Biochemist: What is the target, and where is its site?

Structural biologist: It is uS8, a small ribosomal subunit protein from an unclassified member of the Parcubacteria group. The site spans several strands, their neighbouring loops and adjoining helical surface. All structures and effects on binding here come from prediction, not from laboratory measurement.

Biochemist: The target sequence is: MSDPIAQALTAVLNSQAVRKPTAKVVYSKINYAVCKILEQYGFVDGVERAGKKDKKYLEVTLKYGADRLGVIHTVRRVSKPGKRVYAGYRELHWPQGVLIVVSTPDGIMAAHEAKKKKLGGELICSVS

The starting 71-residue minibinder, our first parent, is: MKIEIEKNEEFNNFIAWVNLDGNTFLFFIDKEGDKYVADLVKPSDGKYSEEEIEEIAEEVAKEYVEKYILQ

What does changing the binder by F28H+L40W+V41Y+D45Q do?

Structural biologist: It is predicted to be strongly deleterious, leaving no reliable binding arrangement. In the parent, F28 on strand 3 lies against target R76, V78 and S126. On strand 4, L40 and V41 hydrogen-bond through their backbones to target H93, and V41 meets target P95 and I100. Larger rings may crowd this region, though no change is isolated.

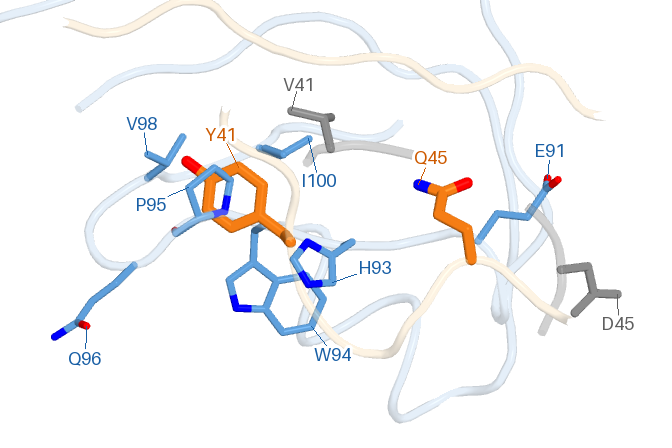
V41Y and D45Q near target E91, H93, P95 and I100, overlaid on the parent's pose, with old side chains gray, new ones orange and target residues blue. In every panel, a dashed line is a polar contact in that particular model; the text counts only contacts that most of the models share.

Biochemist: How about E10D+F11L+N13D+K42M?

Structural biologist: The design underperforms badly in silico and cannot be placed with confidence. The parent's loop residue F11 covers hydrophobic target L9, L13 and V75, while N13 on strand 2 hydrogen-bonds to that valine's backbone. Leucine offers less surface, aspartate cannot donate a side-chain hydrogen bond, and methionine cannot reproduce K42's salt bridge to target E91.

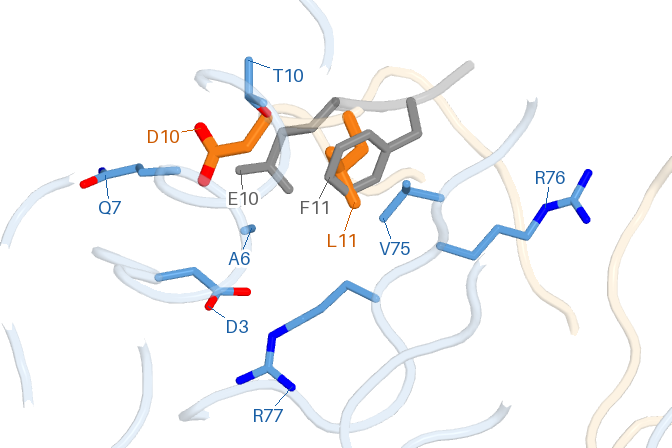
F11L and E10D beside target D3, A6, T10 and V75.

Biochemist: What happens with N8L+F11K+L40M?

Structural biologist: Binding is predicted to weaken sharply, with no dependable pose. N8, on strand 1, hydrogen-bonds to the backbone of target R77, which a leucine side chain cannot do. Lysine at 11 would also bring charge to a hydrophobic patch. Either could contribute.

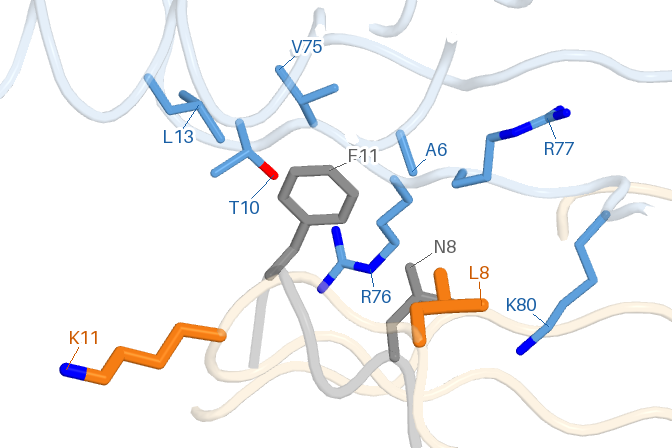
F11K and N8L with target L13, V75, R77 and K80.

Biochemist: And E6V+F28H+P43N+D45E?

Structural biologist: The modelled interface deteriorates so severely that its geometry is uncertain. Valine removes the charge with which E6, on strand 1, pairs with target K80 and K83. Histidine makes position 28 more polar beside target V78, and P43's fit against target E91 and H93 is altered too.

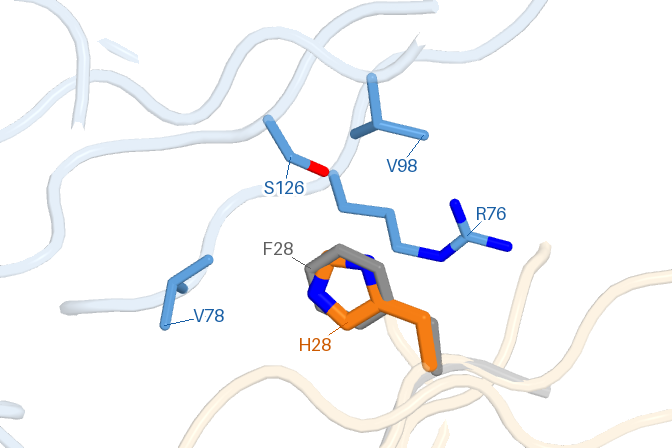
F28H among target R76, V78, V98 and S126.

Biochemist: What of E4A+E6H+I29M+D45R?

Structural biologist: This is predicted to bind far more weakly, without settling into a clear pose. Binder E4 and E6 both lose their negative charge near target K83, which plausibly matters. I29 bonds to target R76 through its backbone, which methionine retains, and D45 only grazes target R90 and E91.

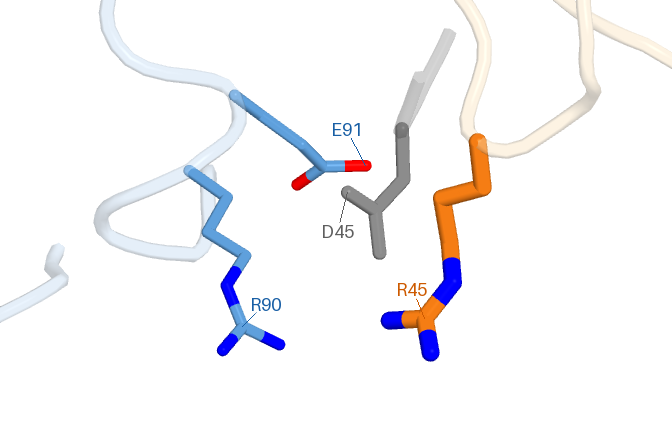
D45R next to target R90 and E91.

Biochemist: How does N8D+N13Q+K42P fare?

Structural biologist: It underperforms by a wide margin in silico, and its placement is unresolved. Binder positions 8 and 13 both hydrogen-bond to target backbone in the parent; one loses its donor and the other lengthens. Proline could distort strand 4 and removes the lysine lying along target A87 and E91.

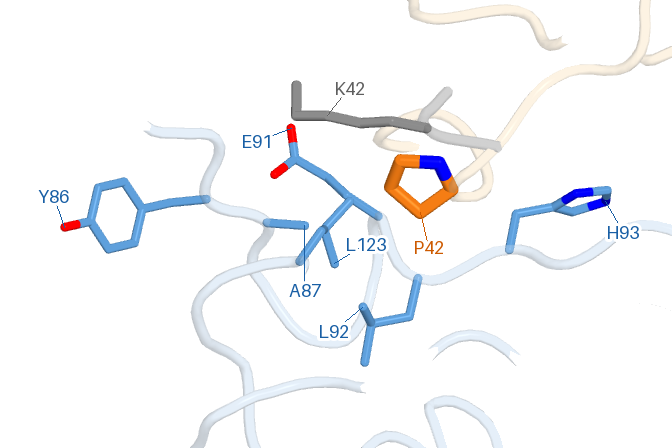
K42P overlaid on the parent's pose near target A87, E91 and H93.

Biochemist: What comes of N13L+F14W+F28W+I29G?

Structural biologist: A large loss of binding is predicted, with no credible complex. All these binder positions border target R76. Leucine forfeits N13's hydrogen bond to target V75, the tryptophans need more room, and glycine may loosen strand 3, so the cause could be shared.

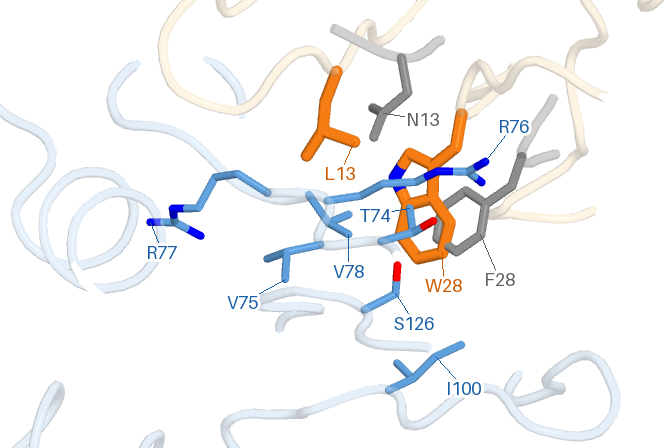
F28W and N13L around target V75, R76, V78 and I100.

Biochemist: And F11L+V41I+K42V+K47D?

Structural biologist: The combination is predicted to be highly deleterious, and no trustworthy pose emerges. It again shrinks F11 over the target's hydrophobic patch and removes K42's reach toward target E91. Isoleucine only modestly enlarges V41, while K47 has no consistent target partner to lose.

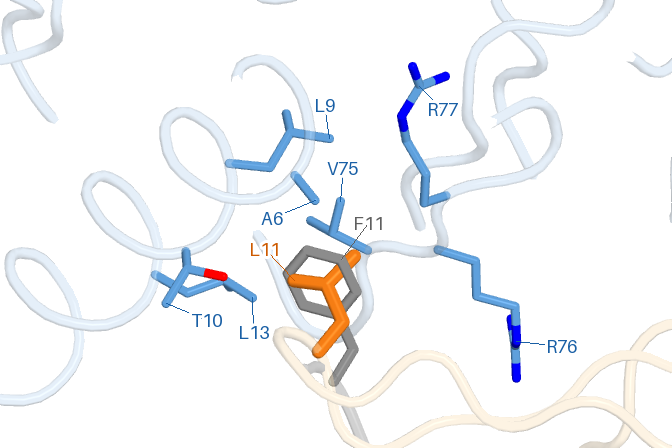
F11L facing target A6, L9, L13 and V75.

Biochemist: What about E4W+N8M+F14S+L40A?

Structural biologist: The modelled interface worsens drastically, leaving the binder's position in doubt. Methionine cannot replace N8's hydrogen bond to target R77, and alanine trims L40's contact with target H93. F14 only brushes target R76, but losing its ring might affect the binder's own fold.

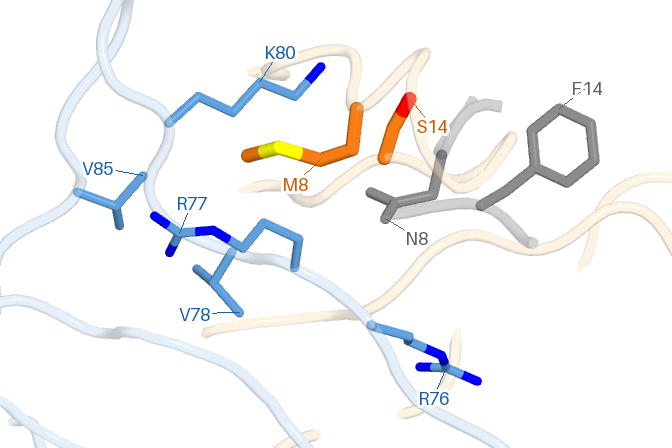
N8M and F14S near target R76, R77, V78 and K80.

Biochemist: What does F11L+D30H+L40F give?

Structural biologist: Much weaker binding is predicted, with no convincing arrangement. Binder D30 has no steady target contact, and L40F puts a ring beside target H93. Every design carrying F11L has fared poorly, which suggests leucine suits the target's L9 and V75 patch badly, although it never appears alone.

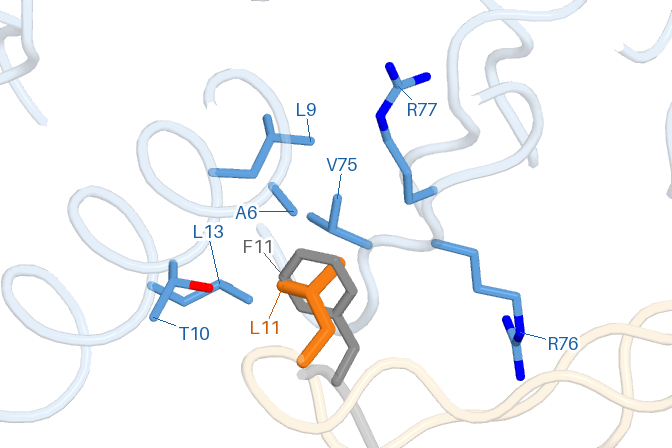
F11L alongside target L9, T10, L13 and V75.

Biochemist: How about N8T+F28D+I29Y?

Structural biologist: This falls far behind the parent in silico and lacks a well-defined pose. Threonine may be too short to reach the backbone of target R77, and aspartate replaces F28's broad hydrophobic face with a small charge beside target V78. The starting design remains the parent.

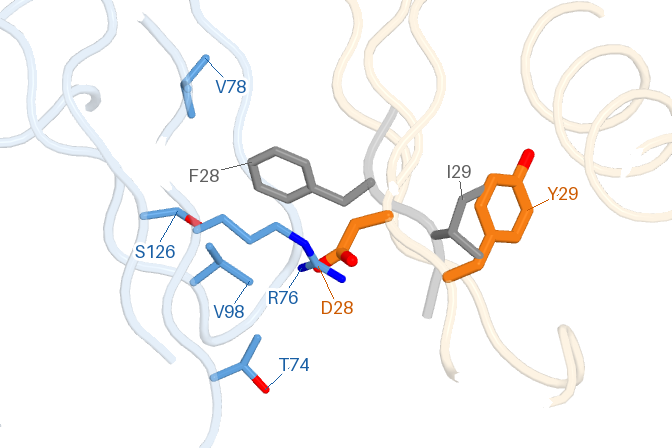
F28D and I29Y overlaid on the parent's pose by target R76, V78 and S126.

Biochemist: What happens with N8Q+N13S+I15M?

Structural biologist: The modelled interface improves, and this becomes the parent. Q8 keeps the hydrogen bond to target R77's backbone and now also rests against that residue. S13 preserves the bond to target V75, while M15 on strand 2 turns a glancing contact with target R76 into a fuller one.

Elsewhere, the backbone of binder F14 bonds to target R76 and F28 reaches target V98 and I100, though E6 loses its salt bridge to target K83. I infer that a closer fit with preserved hydrogen bonds helps, but the credit belongs to the changes together.

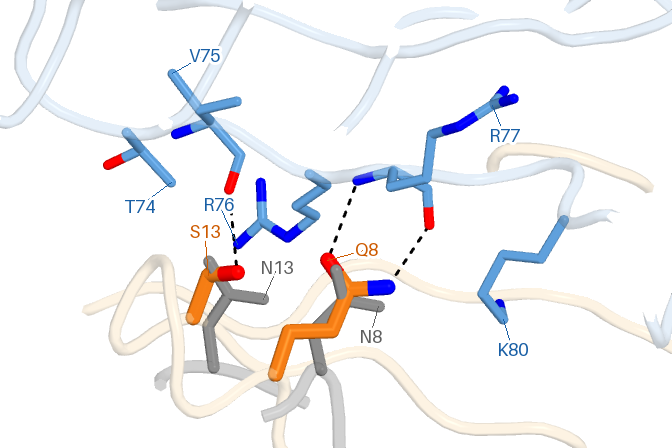
N8Q and N13S along target V75, R76 and R77.

Biochemist: From that parent, what does E6L+Q8D+I29E do?

Structural biologist: It is predicted to weaken binding greatly, and the pose becomes unreliable. Leucine gives up E6's remaining salt bridge, to target K80, and aspartate cannot donate Q8's hydrogen bond to target R77. Glutamate at 29 keeps the backbone that meets target R76 but may suit the binder's fold less well.

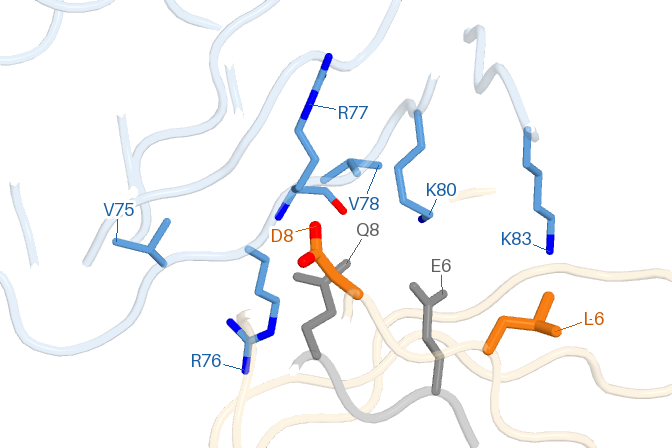
Q8D and E6L overlaid on the parent's pose near target R77, K80 and K83.

Biochemist: And Q8N+F11I+F28L+K42G?

Structural biologist: The design underperforms heavily in silico, with no secure placement. Asparagine at 8 already supports a pose in the starting design, so suspicion falls on the others. F11 spreads from the target's helix to V75 and R77, and F28 covers target V78, P95, V98 and I100. Their replacements offer less surface, while glycine removes K42's side chain from target A87 and E91.

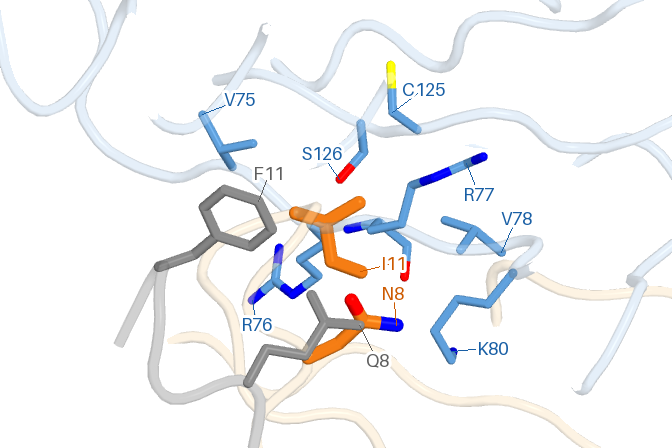
F11I and Q8N overlaid on the parent's pose beside target V75, R76 and R77.

Biochemist: What about F11M+W17F+D39H+P43R?

Structural biologist: This is predicted to bind more tightly and takes over as parent. M11 retains target A6, L9, V75, R76 and R77, giving up target T10 and L13. An aromatic ring is therefore not essential there; perhaps flexible, unbranched methionine adapts where leucine and isoleucine cannot. F17 keeps the contacts with target K83 and V85, and H39 those with target P95.

Arginine at 43 supplies the backbone NH that proline lacks, and a backbone hydrogen bond to target E91 appears, along with contact to target H93. Binder E4 gains a salt bridge to target K83, while K42 loses its own to target E91. Extended backbone pairing is a plausible source of the gain, but is not isolated.

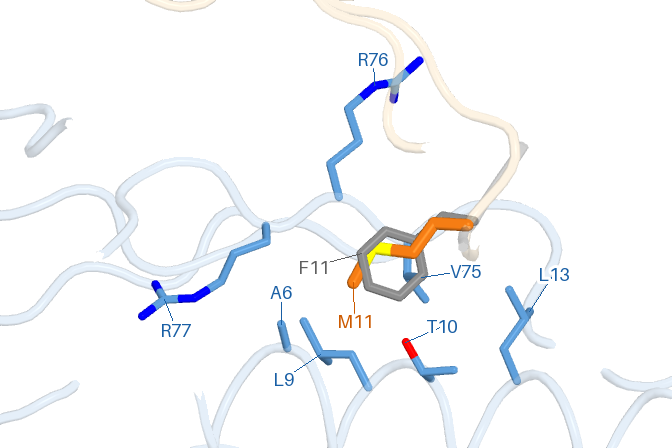
F11M against target A6, L9, V75 and R77.

Biochemist: How does Q8D+S13E+D30S+V41I compare with this parent?

Structural biologist: It is predicted to bind more weakly. D8 and E13 form salt bridges with target K80 and R76, respectively, but the hydrogen bonds to the backbones of target R77 and V75 disappear. Binder D30's bridge to target R76 and E6's to target K80 also go, and M11 loses some contact. I41 adds target V78 and P95, yet the overall trade is unfavorable, perhaps because the new charge pairs merely replace existing ones.

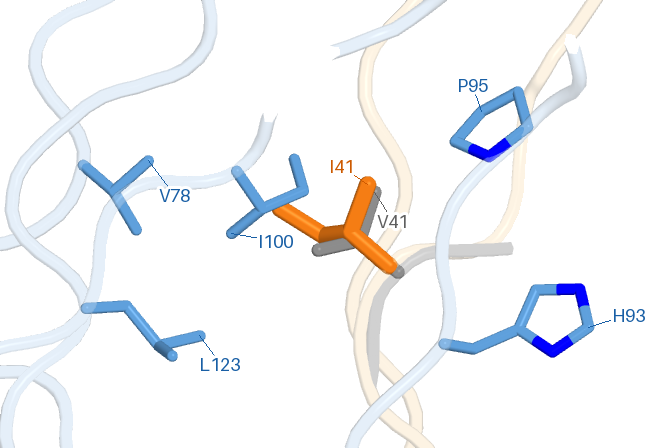
V41I among target V78, H93, P95 and I100.

Biochemist: And E6H+L26V+S44E?

Structural biologist: The modelled interface deteriorates markedly. H6 lies against target K83 in place of the salt bridge to target K80, while binder positions 26 and 44 stay peripheral. Further off, S13 and F14 lose their hydrogen bonds to target V75 and R76, and F28 leaves target I100. The binder may have shifted, though the local contacts do not explain why.

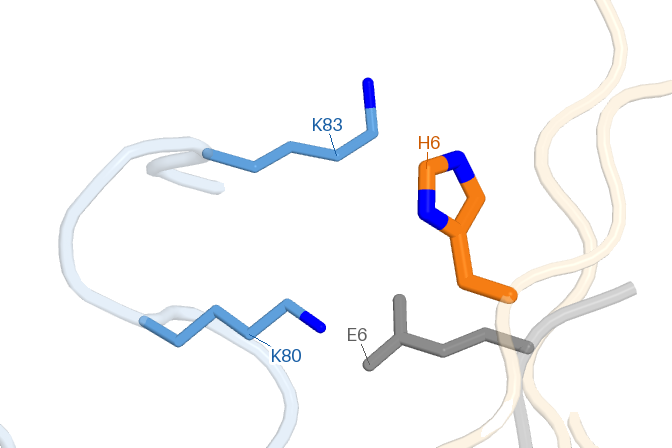
E6H beside target K80 and K83.

Biochemist: What does S13D+F17Y+V41I+K42P do?

Structural biologist: It is predicted to be very deleterious, with no pose to rely on. Aspartate lacks S13's donor for target V75, and proline removes K42's hydrogen bond to the backbone of target Y86 and its side-chain contacts with target A87 and E91. Tyrosine adds a hydroxyl near target K83 and V85. The individual effects remain unresolved.

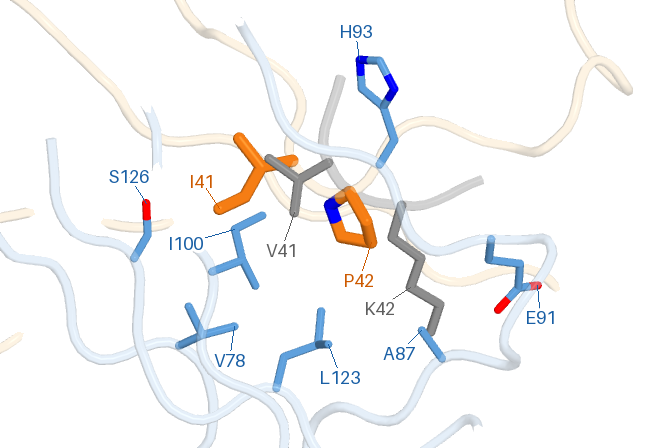
V41I and K42P near target A87, E91, H93 and I100.

Biochemist: And L40P+V41I+R43A?

Structural biologist: This is predicted to be roughly neutral, so the parent stays. P40 still touches target H93, and I41 keeps its backbone bond there while adding target P95, though F28 loses target I100. A43 loses contact with target H93 but retains the backbone bond to target E91, suggesting that the backbone at 43 matters more than arginine's side chain.

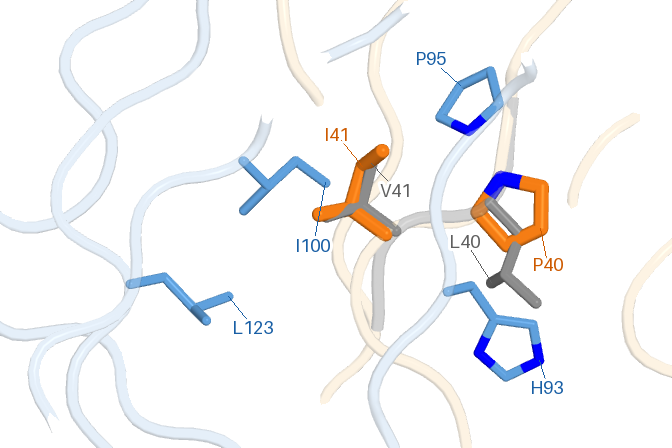
V41I and L40P by target H93, P95 and I100.

Biochemist: Which design is best overall?

Structural biologist: The one carrying N8Q+N13S+I15M and F11M+W17F+D39H+P43R. It far outperforms the start in silico, with a confidently modelled interface.

Its sequence is: MKIEIEKQEEMNSFMAFVNLDGNTFLFFIDKEGDKYVAHLVKRSDGKYSEEEIEEIAEEVAKEYVEKYILQ

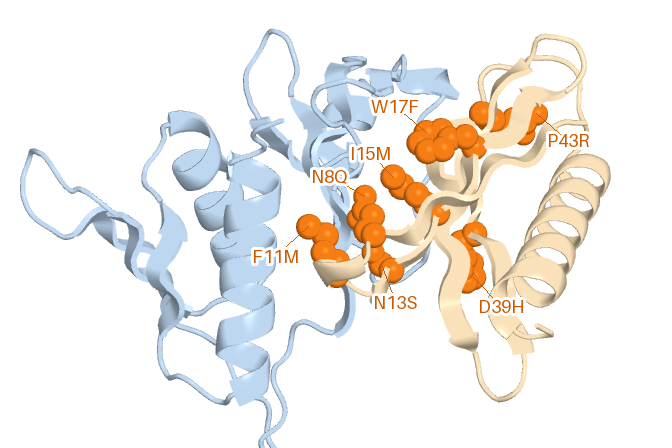
The whole final complex, with the target pale blue, the binder pale orange and side chains that differ from the start as orange spheres.

Biochemist: So what does this target want from a binder?

Structural biologist: The predictions favor hydrogen bonds along two stretches of the target. At target V75 to R77, binder Q8 and S13 offer neutral polar side chains, supported by the backbones of F14 and I29. At target E91 to H93, binder positions 41 and 43 pair through their backbones, which argues against proline at 43.

Hydrophobic contact comes from methionine at 11, over target A6, L9 and V75, and phenylalanine at 28, over target V78, V98 and I100. Binder M15, F17 and valine or isoleucine at 41 extend that surface. Acidic E4, E6 and D30 complement target K83, K80 and R76, while K42 reaches target Y86, A87 and E91.

The predictions disfavor designs with acidic or hydrophobic residues at binder positions 8 and 13, leucine, isoleucine or lysine at 11, or replacements of E6, F28, I29 or K42. Since changes always come in groups, these are patterns across designs, and no single substitution is shown to be responsible.